The target is a DUF3846 domain-containing protein.

Target sequence: MATLIKTDGSKLEIQPQNGLDFQLDELQKFVDGYIDIINLHNGDILVINDNGKDFYPVNHRATEIAHTNNAIFLFDYIAGDVVLCEDKEVQ

Starting antibody Fv, with heavy chain (HC) and light chain (LC) each numbered sequentially: VH: EVQLVESGAEVKKPGSSVKVSCKASGYKFNIYSMHWVRQAPGQGLEWMGGINIIFEYAYYAQKFQGRVTITADESTSTAYMELSSLRSEDTAVYYCARLPPSRTDDESVWGQGTTVTVSS VL: QSALTQPASVSGSLGQSVTISCTGTSSDSGFFDYLSWYQQHPGKAPNLMIYENDTESGVSNRFSGSKSGNTASLTISGLQAEDEADYYCSSLGVFNSYVFGGGTKLTVL

Backbone model:
Amino acid sequence: MATLIKTDGSKLEIQPQNGLDFQLDELQKFVDGYIDIINLHNGDILVINDNGKDFYPVNHRATEIAHTNNAIFLFDYIAGDVVLCEDKEVQ
Amino acid sequence: EVQLVESGAEVKKPGSSVKVSCKASGYKFNIYSMHWVRQAPGQGLEWMGGINIIFEYAYYAQKFQGRVTITADESTSTAYMELSSLRSEDTAVYYCARLPPSRTDDESVWGQGTTVTVSS
Amino acid sequence: QSALTQPASVSGSLGQSVTISCTGTSSDSGFFDYLSWYQQHPGKAPNLMIYENDTESGVSNRFSGSKSGNTASLTISGLQAEDEADYYCSSLGVFNSYVFGGGTKLTVL
Repeated sequence: MATLIKTDGSKLEIQPQNGLDFQLDELQKFVDGYIDIINLHNGDILVINDNGKDFYPVNHRATEIAHTNNAIFLFDYIAGDVVLCEDKEVQ
Repeated sequence: EVQLVESGAEVKKPGSSVKVSCKASGYKFNIYSMHWVRQAPGQGLEWMGGINIIFEYAYYAQKFQGRVTITADESTSTAYMELSSLRSEDTAVYYCARLPPSRTDDESVWGQGTTVTVSS
Repeated sequence: QSALTQPASVSGSLGQSVTISCTGTSSDSGFFDYLSWYQQHPGKAPNLMIYENDTESGVSNRFSGSKSGNTASLTISGLQAEDEADYYCSSLGVFNSYVFGGGTKLTVL
């Protein structure tokens, strides 16, 4: 079970179309661009837009998750819609 | 054009405080961190601290903890650094700088520097 | 946090190459994060030359960076008179601190 965390703070439950793992094109649709991955070091990851800061508002909820898990530099932030999932749900 | 413009030079007595301003233009002020770096005469660069402007988190080098306060005003696109309990060894040029924070921000922009002289 | 050690000075002749080293203390992962090289001419603010081994836009390709283990190197080829300046490495770690090396004065002979 994965979560789409939107920039307005809303969350949607999502799952891979194949029932197992997300394909690249699925993830690129969710984040609206090329992806990058932030490891949360707890078995979960954040899938983000690689260029999100150039095009989208701050994702306060995703940024807070990343900061709480020491996954990004405290002076950094995440922008755009984000997928929160288990690391094994992405190839 | 991206610019950082600092306030003018200051002459201060020991024990007083100084507050240096740094006005940003030409970019979205709040999406980048702002850092303060000083350089004493004939010496190297010394990082004092920085601020994540969106989340209002300020972090300080241990040497300055308790004497330095870094703030930002988004409405005027201006960052501030205040250093208290000044000593003669605080005589330096004080720079504000936008430094590369992550893989997506690899530029740096520096203010012109503010000379602070602390003398009796 | 880790100190960054640079030689106090290096020198080279016009047209030759020099390498400036930046060595951290042996430390755990996260060391040398966002490693950068700055050039500073007298009376001027520093200028970013290299970020994570990549030469910055608008900076001559005579400047190159490399990093291996706890040592980083700035190499300047085809030395020119205007390369005479102070050079600083910097690193950013997990504890949200910047660390600058002590600086290296490059003299062009």

All structures, and all judgments of whether a change helps, harms or preserves binding, are computed rather than measured.

The first mutant is HC I54T/R103Y with LC L92M, in CDR-H2, H3 and L3. The starting Fv has no reliable placement on the target, so the old residues have no assignable contacts. The computed verdict is reduced binding. The mutant cannot be placed reliably either, and the starting design remains the parent sequence.

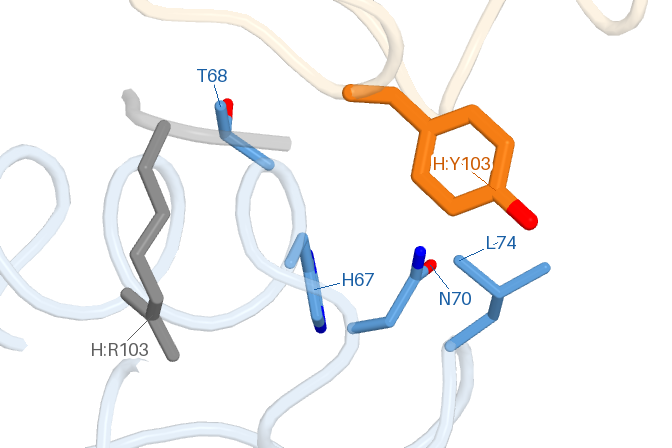
HC R103Y near target H67, N70 and L74, with the parent overlaid on the mutant's pose; close-ups show old side chains in gray, new ones in orange and target residues in blue. Each close-up shows one of several predicted models, with close polar atoms joined by dashes; the text follows the consensus of the predictions, so the two can differ.

HC G50I with LC N96Y enlarges residues in CDR-H2 and L3 whose partners are unknown. Given these substitutions, the binder is predicted to bind the target worse. Neither model is certain enough to show why.

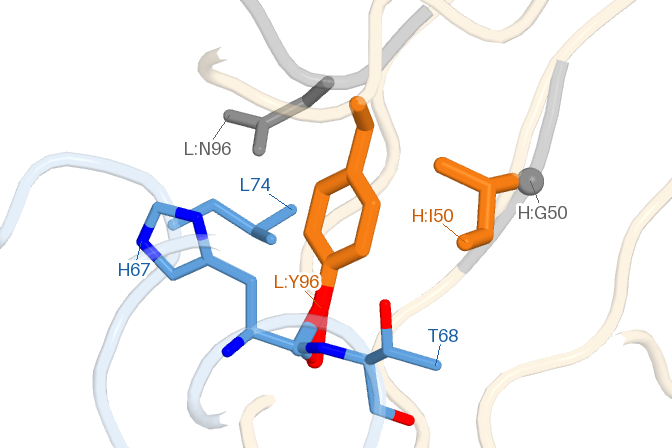
LC N96Y and HC G50I near target H67, T68 and L74, with the parent overlaid on the mutant's pose.

HC I51T/F55H/Y57F reworks CDR-H2, again with no established contacts to go on. Binding-wise, this mutant is predicted to be impaired. Its position on the target is unresolved, leaving the loss unexplained.

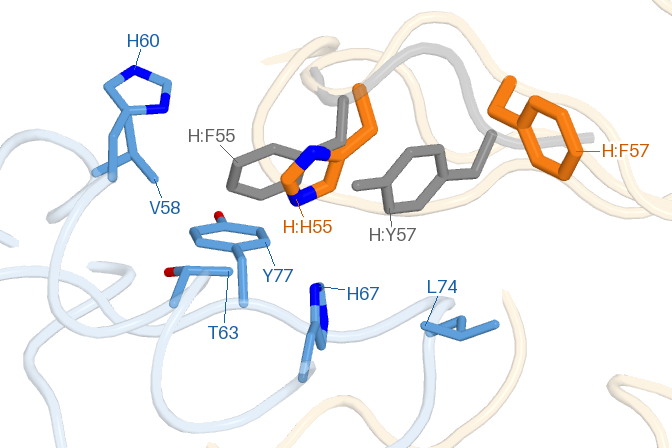
HC F55H/Y57F with target V58, H60, T63, H67, L74 and Y77.

HC P101L with LC L92Y/N96V alters both CDR3 loops, at positions with no known partners. The binder may well bind less avidly, according to the prediction. There is no dependable complex to interpret, and the parent sequence stands.

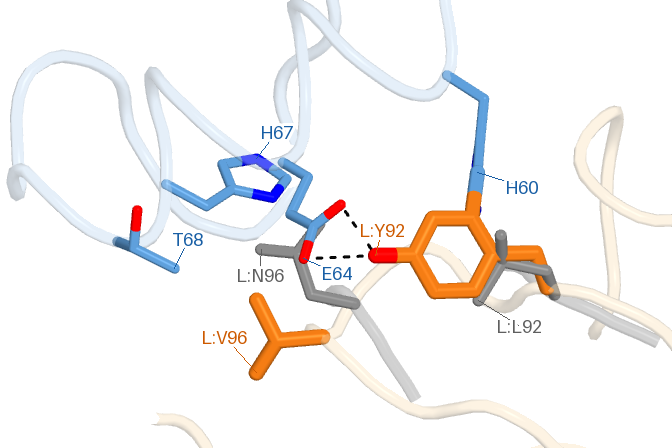
LC L92Y/N96V near target H60, E64, H67 and T68, with the parent overlaid on the mutant's pose.

HC I31K/P101S replaces a CDR-H1 isoleucine and a CDR-H3 proline, neither with defined contacts. With the pair installed, the Fv is expected to prove a far superior binder, and it becomes the parent sequence. A definite complex now emerges. HC K31 lies against target K53, forms a salt bridge with target D54 and makes a backbone hydrogen bond to target Y77, while HC S101 rests on target F73. Charge pairing plausibly anchors CDR-H1, and losing the proline may let CDR-H3 settle, but the two effects cannot be separated.

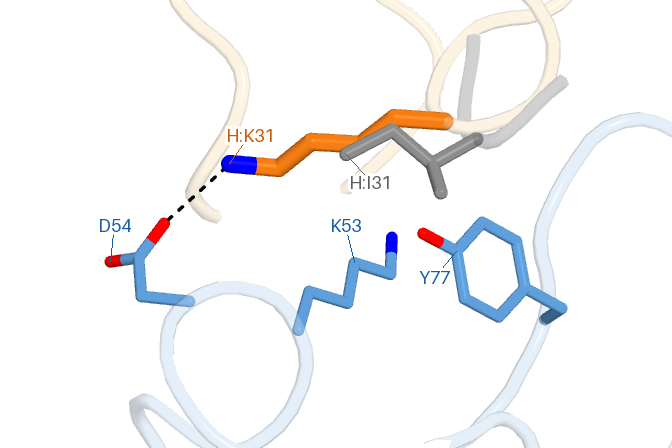
HC I31K with target K53, D54 and Y77.

HC N52L/F55Y falls in CDR-H2. HC N52 hydrogen-bonds to the backbone of target L74 and D76 and touches target F75, and HC F55 covers target V58, H60 and T63. The modelled interaction gains strength over the parent sequence, and both substitutions are kept. HC L52 nestles against target F75 and Y77, while HC Y55 retains the old contacts and adds a hydrogen bond to target H60. Elsewhere, HC K28 gains a hydrogen bond to the target K53 backbone, and LC N96 leaves target F73. Nonpolar contact with the aromatic rings may outweigh the asparagine's lost hydrogen bonds, though either substitution could be responsible.

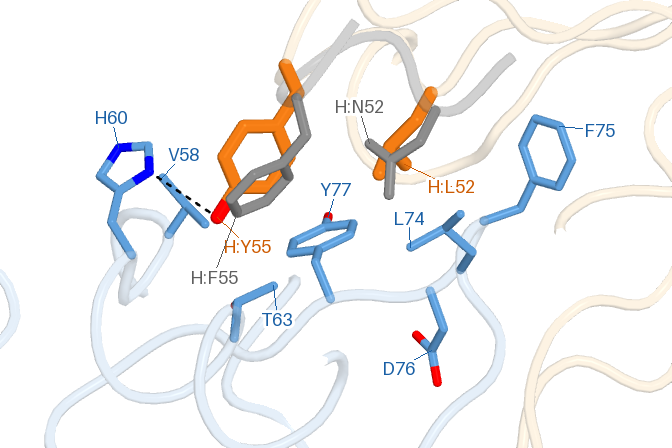
HC N52L/F55Y with target V58, H60, T63, F75 and Y77.

HC K31L/Y55N replaces the lysine paired with target D54 and the tyrosine over target V58, H60 and T63. The predicted verdict is sharply reduced binding. HC L31 only grazes target Y77, HC N55 scarcely reaches target H60 and H67, and HC K28 loses its hydrogen bond, although LC N96 regains target F73. Leucine cannot pair with a charge, and asparagine is probably too small and polar to cover that patch.

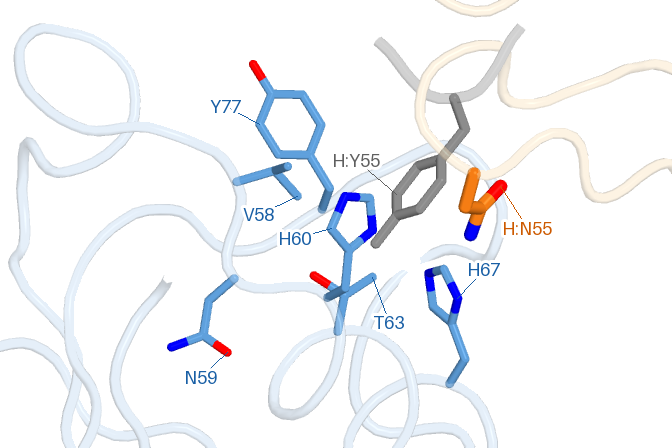
HC Y55N with target V58, H60, T63 and H67.

HC H35I/R103H changes a CDR-H1 histidine lying against target F75 and a CDR-H3 arginine that forms a salt bridge with target D36 and a hydrogen bond to the target I37 backbone. If given this pair, the binder is expected to bind much worse. HC I35 hardly meets target F75, and HC H103 trades the polar bonds for contact with target I38. Nearby contacts rearrange, with new hydrogen bonds from HC S33 and S101. These apparently cannot offset looser packing at target F75, the loss of arginine's reach and charge, or both.

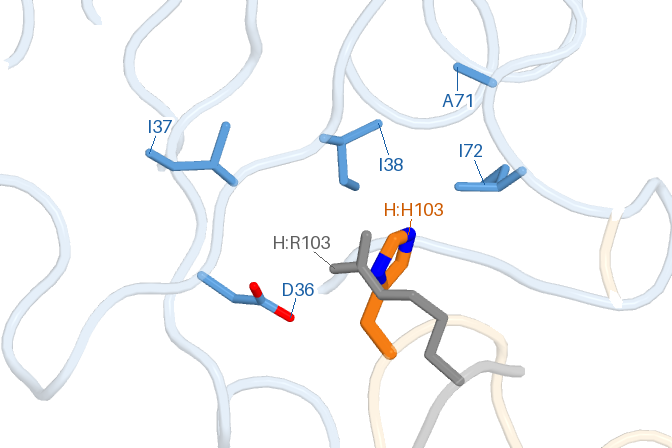
HC R103H with target D36, I37 and I38.

HC L52F with LC N96L swaps the leucine against target F75 and Y77 and the asparagine against target L74. In terms of predicted binding, the mutant is severely impaired. It no longer docks in a well-defined way. A rigid phenylalanine may crowd the target's rings, but there are no contacts to confirm this.

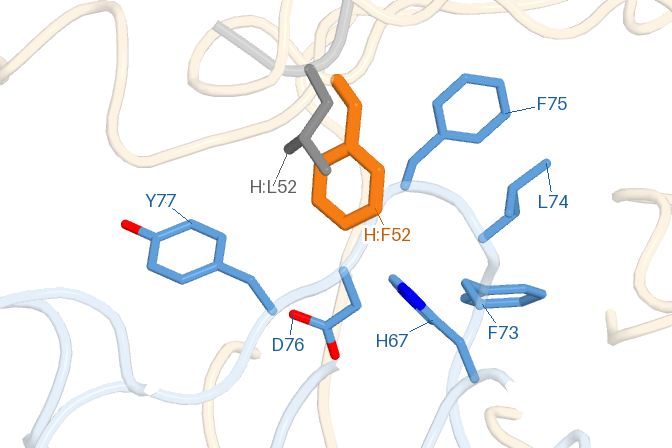
HC L52F with target F73, L74, F75, D76 and Y77.

HC K31D with LC L92A/N96I reverses the charge facing target D54 and changes the CDR-L3 residues touching target F73 and L74. The calculation suggests the binder may well bind far less avidly. No trustworthy complex remains. Aspartate would be expected to repel target D54, and alanine would cover less of target F73, so either could contribute.

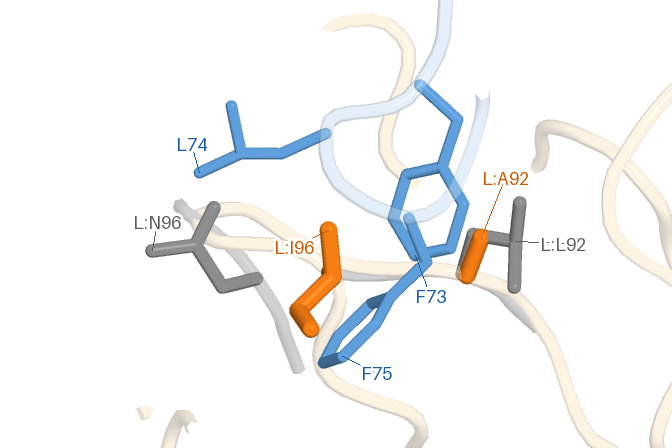
LC L92A/N96I near target F73, L74 and F75, with the mutant overlaid on the parent's pose.

HC K28W/G50W/I51M replaces the CDR-H1 lysine bonded to the target K53 backbone and two CDR-H2 residues that just brush target F75. With these installed, the Fv is predicted to be a greatly inferior binder. Its placement becomes uncertain. Light contact need not mean spare room, and a tryptophan in place of glycine may obstruct the space that target F75 occupies.

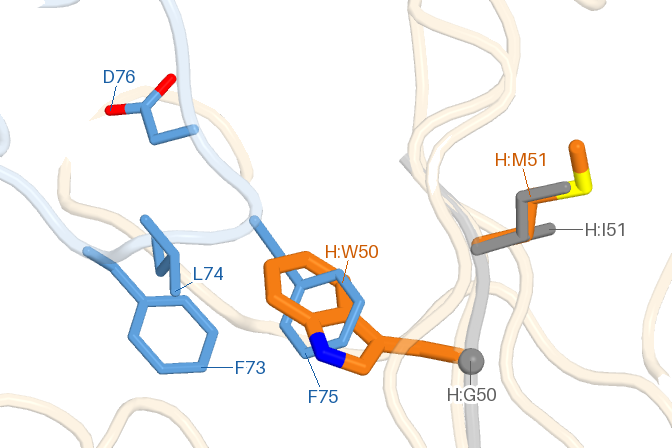
HC G50W/I51M near target F73, L74, F75 and D76, with the mutant overlaid on the parent's pose.

HC S101D with LC Y98N changes two CDR3 residues that both touch target F73. The computed interaction keeps about the strength of the parent sequence, and the pair is not carried forward. HC D101 shifts to target F75, and LC N98 has no lasting contact. HC S102 and R103 engage target D76, with the arginine also reaching target I38, which may balance what is lost at target F73.

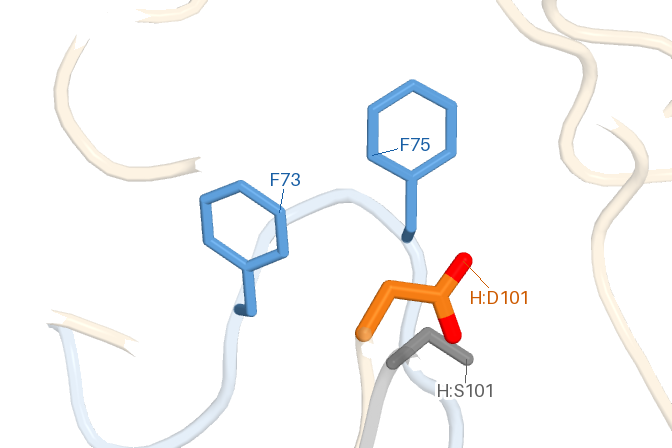
HC S101D with target F73 and F75.

HC K31R/S33N/R103D alters the residues that form salt bridges with target D54 and D36, along with a CDR-H1 serine against target F75. The verdict from the model is greatly reduced binding. The mutant finds no convincing position. HC R31 preserves the charge but changes its geometry, HC N33 may crowd target F75, and HC D103 could repel target D36, so the blame cannot be assigned.

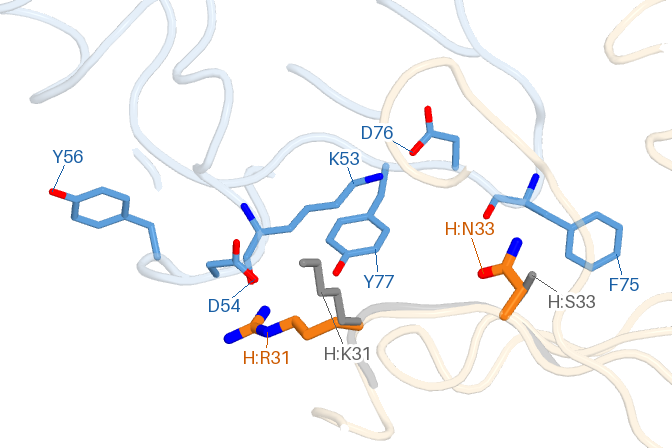
HC K31R/S33N near target K53, D54, F75 and Y77, with the mutant overlaid on the parent's pose.

HC K31I/S102T restores the starting isoleucine opposite target D54 and adds a methyl group to a CDR-H3 serine that skims target D76. Given these changes, the binder is predicted to bind far worse. The defined complex disappears. This fits a role for the lysine's salt bridge in holding the Fv in place, although HC S102T may also matter.

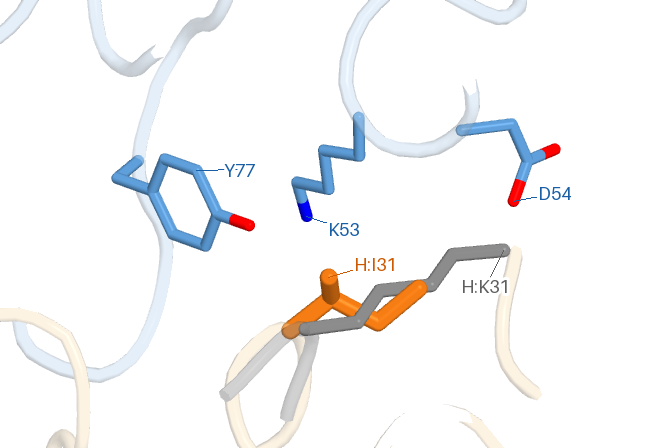
HC K31I with target K53, D54 and Y77.

HC Y55L/D105H with LC F32E replaces the tyrosine hydrogen-bonded to target H60, plus CDR-H3 and L1 residues with no persistent target contact. Binding-wise, the mutant is predicted to be greatly improved, and it becomes the parent sequence. HC L55 still covers target V58, H60 and T63, so the hydrogen bond appears dispensable. HC H105 makes no stable contact, and LC E32 only brushes target F73. Around them, HC S101 moves from target F73 to F75, HC R103 settles on target F73 and LC V94 meets target N70, while LC N96 and Y98 release target L74 and F73. The gain may come from this repacking, but no single substitution can be credited.

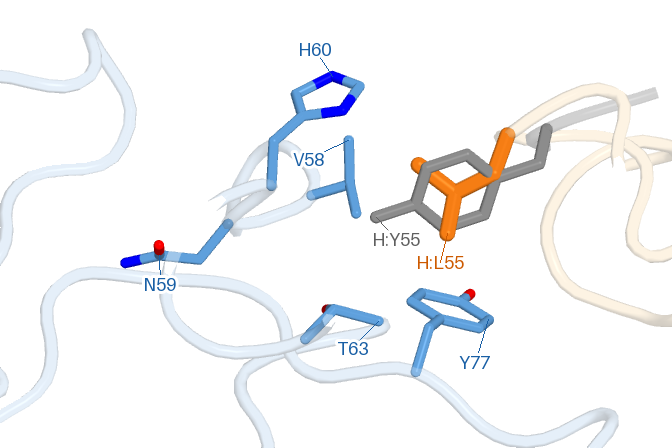
HC Y55L with target V58, H60, T63 and Y77.

HC I54L with LC S97W changes the CDR-H2 isoleucine against target V58 and Y77 and a CDR-L3 serine at the edge of target L74 and F75. With these, the binder is expected to bind much less avidly. HC L54 keeps the same partners and LC W97 leans on target L74, but HC L55 loses target V58 and T63. Either the altered branching or the bulky tryptophan may shift CDR-H2 off its patch.

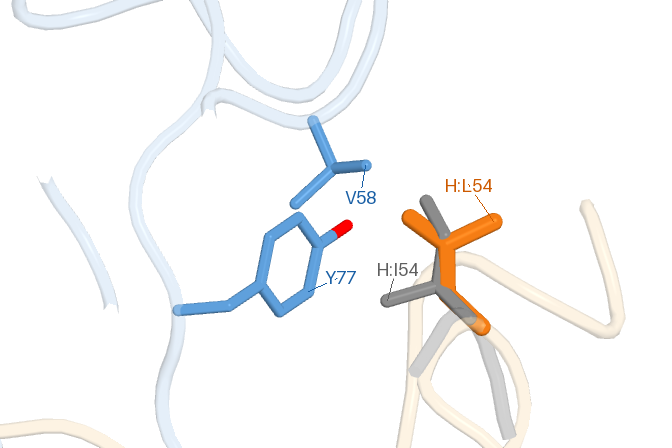
HC I54L with target V58 and Y77.

HC S101I with LC F31Y replaces the serine on target F75 and a CDR-L1 phenylalanine on target A71. With both installed, the Fv is computed to be an inferior binder. HC I101 stays on target F75, LC Y31 moves to target N70, and HC R103 loses target F73. The added hydroxyl may suit the nonpolar alanine poorly, or the isoleucine may displace the nearby arginine.

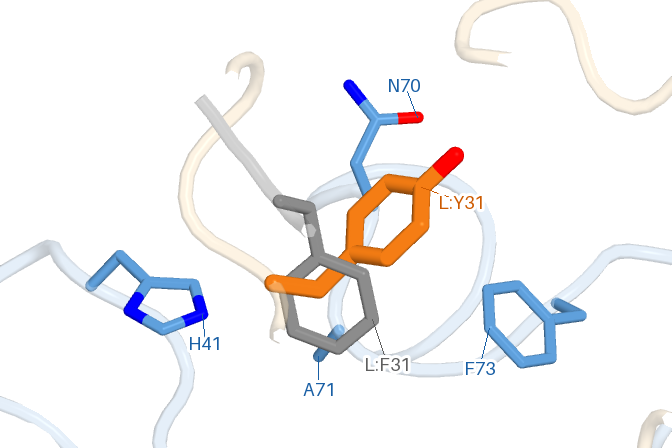
LC F31Y with target H41, N70, A71 and F73.

LC G93V/F95N changes a CDR-L3 glycine whose backbone hydrogen-bonds to that of target L74, and a phenylalanine resting on target N70. The predicted interaction loses strength against the parent sequence. Neither new residue holds a contact, and HC R103 leaves target F73 for a salt bridge with target D36. Glycine probably permits a close backbone approach that valine hinders, and asparagine lacks the ring's broad surface.

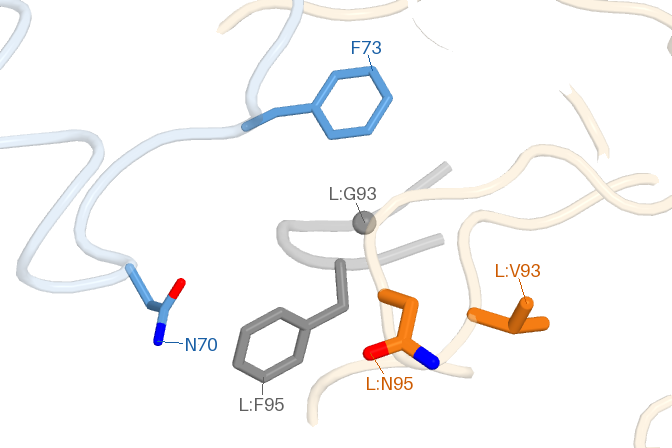
LC G93V/F95N with target N70 and F73.

The best design overall carries HC I31K/N52L/F55L/P101S/D105H and LC F32E. It has a confidently modelled interface and is predicted to bind far better than the starting Fv.

Final sequence: VH: EVQLVESGAEVKKPGSSVKVSCKASGYKFNKYSMHWVRQAPGQGLEWMGGILIILEYAYYAQKFQGRVTITADESTSTAYMELSSLRSEDTAVYYCARLPSSRTHDESVWGQGTTVTVSS VL: QSALTQPASVSGSLGQSVTISCTGTSSDSGFEDYLSWYQQHPGKAPNLMIYENDTESGVSNRFSGSKSGNTASLTISGLQAEDEADYYCSSLGVFNSYVFGGGTKLTVL

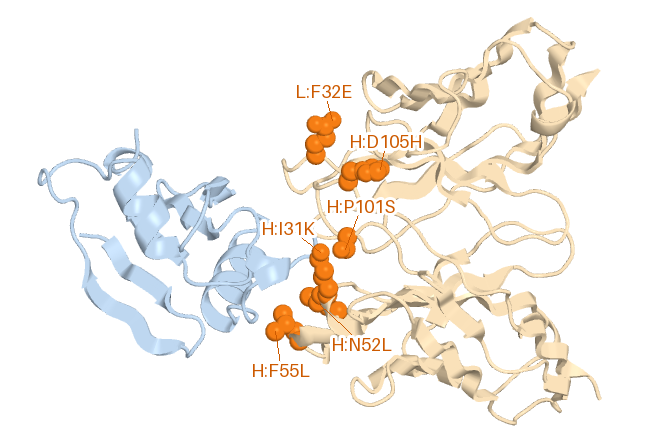
The whole final complex, with the target in pale blue, the binder in pale orange and side chains that differ from the start as orange spheres.

The predictions favor a binder that wraps the target's largely hydrophobic loop from N70 to Y77. Target F75 is surrounded by HC S33, H35, W47, L52, Y59 and S101, a mix of small side chains and larger packing surfaces. Target F73 meets HC R103 and LC Y34, L92 and V94. Phenylalanines at LC 31 and 95 cover target A71 and N70, and glycine at LC 93 pairs with the target L74 backbone. Beside this loop, the models prefer lysine at HC 31 opposite the helical target residue D54, and aliphatic side chains at HC 54 and 55: isoleucine on target V58 and Y77, and leucine on target V58, H60 and T63.

Because every mutant combines substitutions, preferences at single positions remain inferences. With that limit, the predictions argue against replacing HC K31 or R103, adding bulk around target F75, changing the branching at HC 54, putting a small polar residue at HC 55 or LC 95, and giving LC 93 a branched side chain.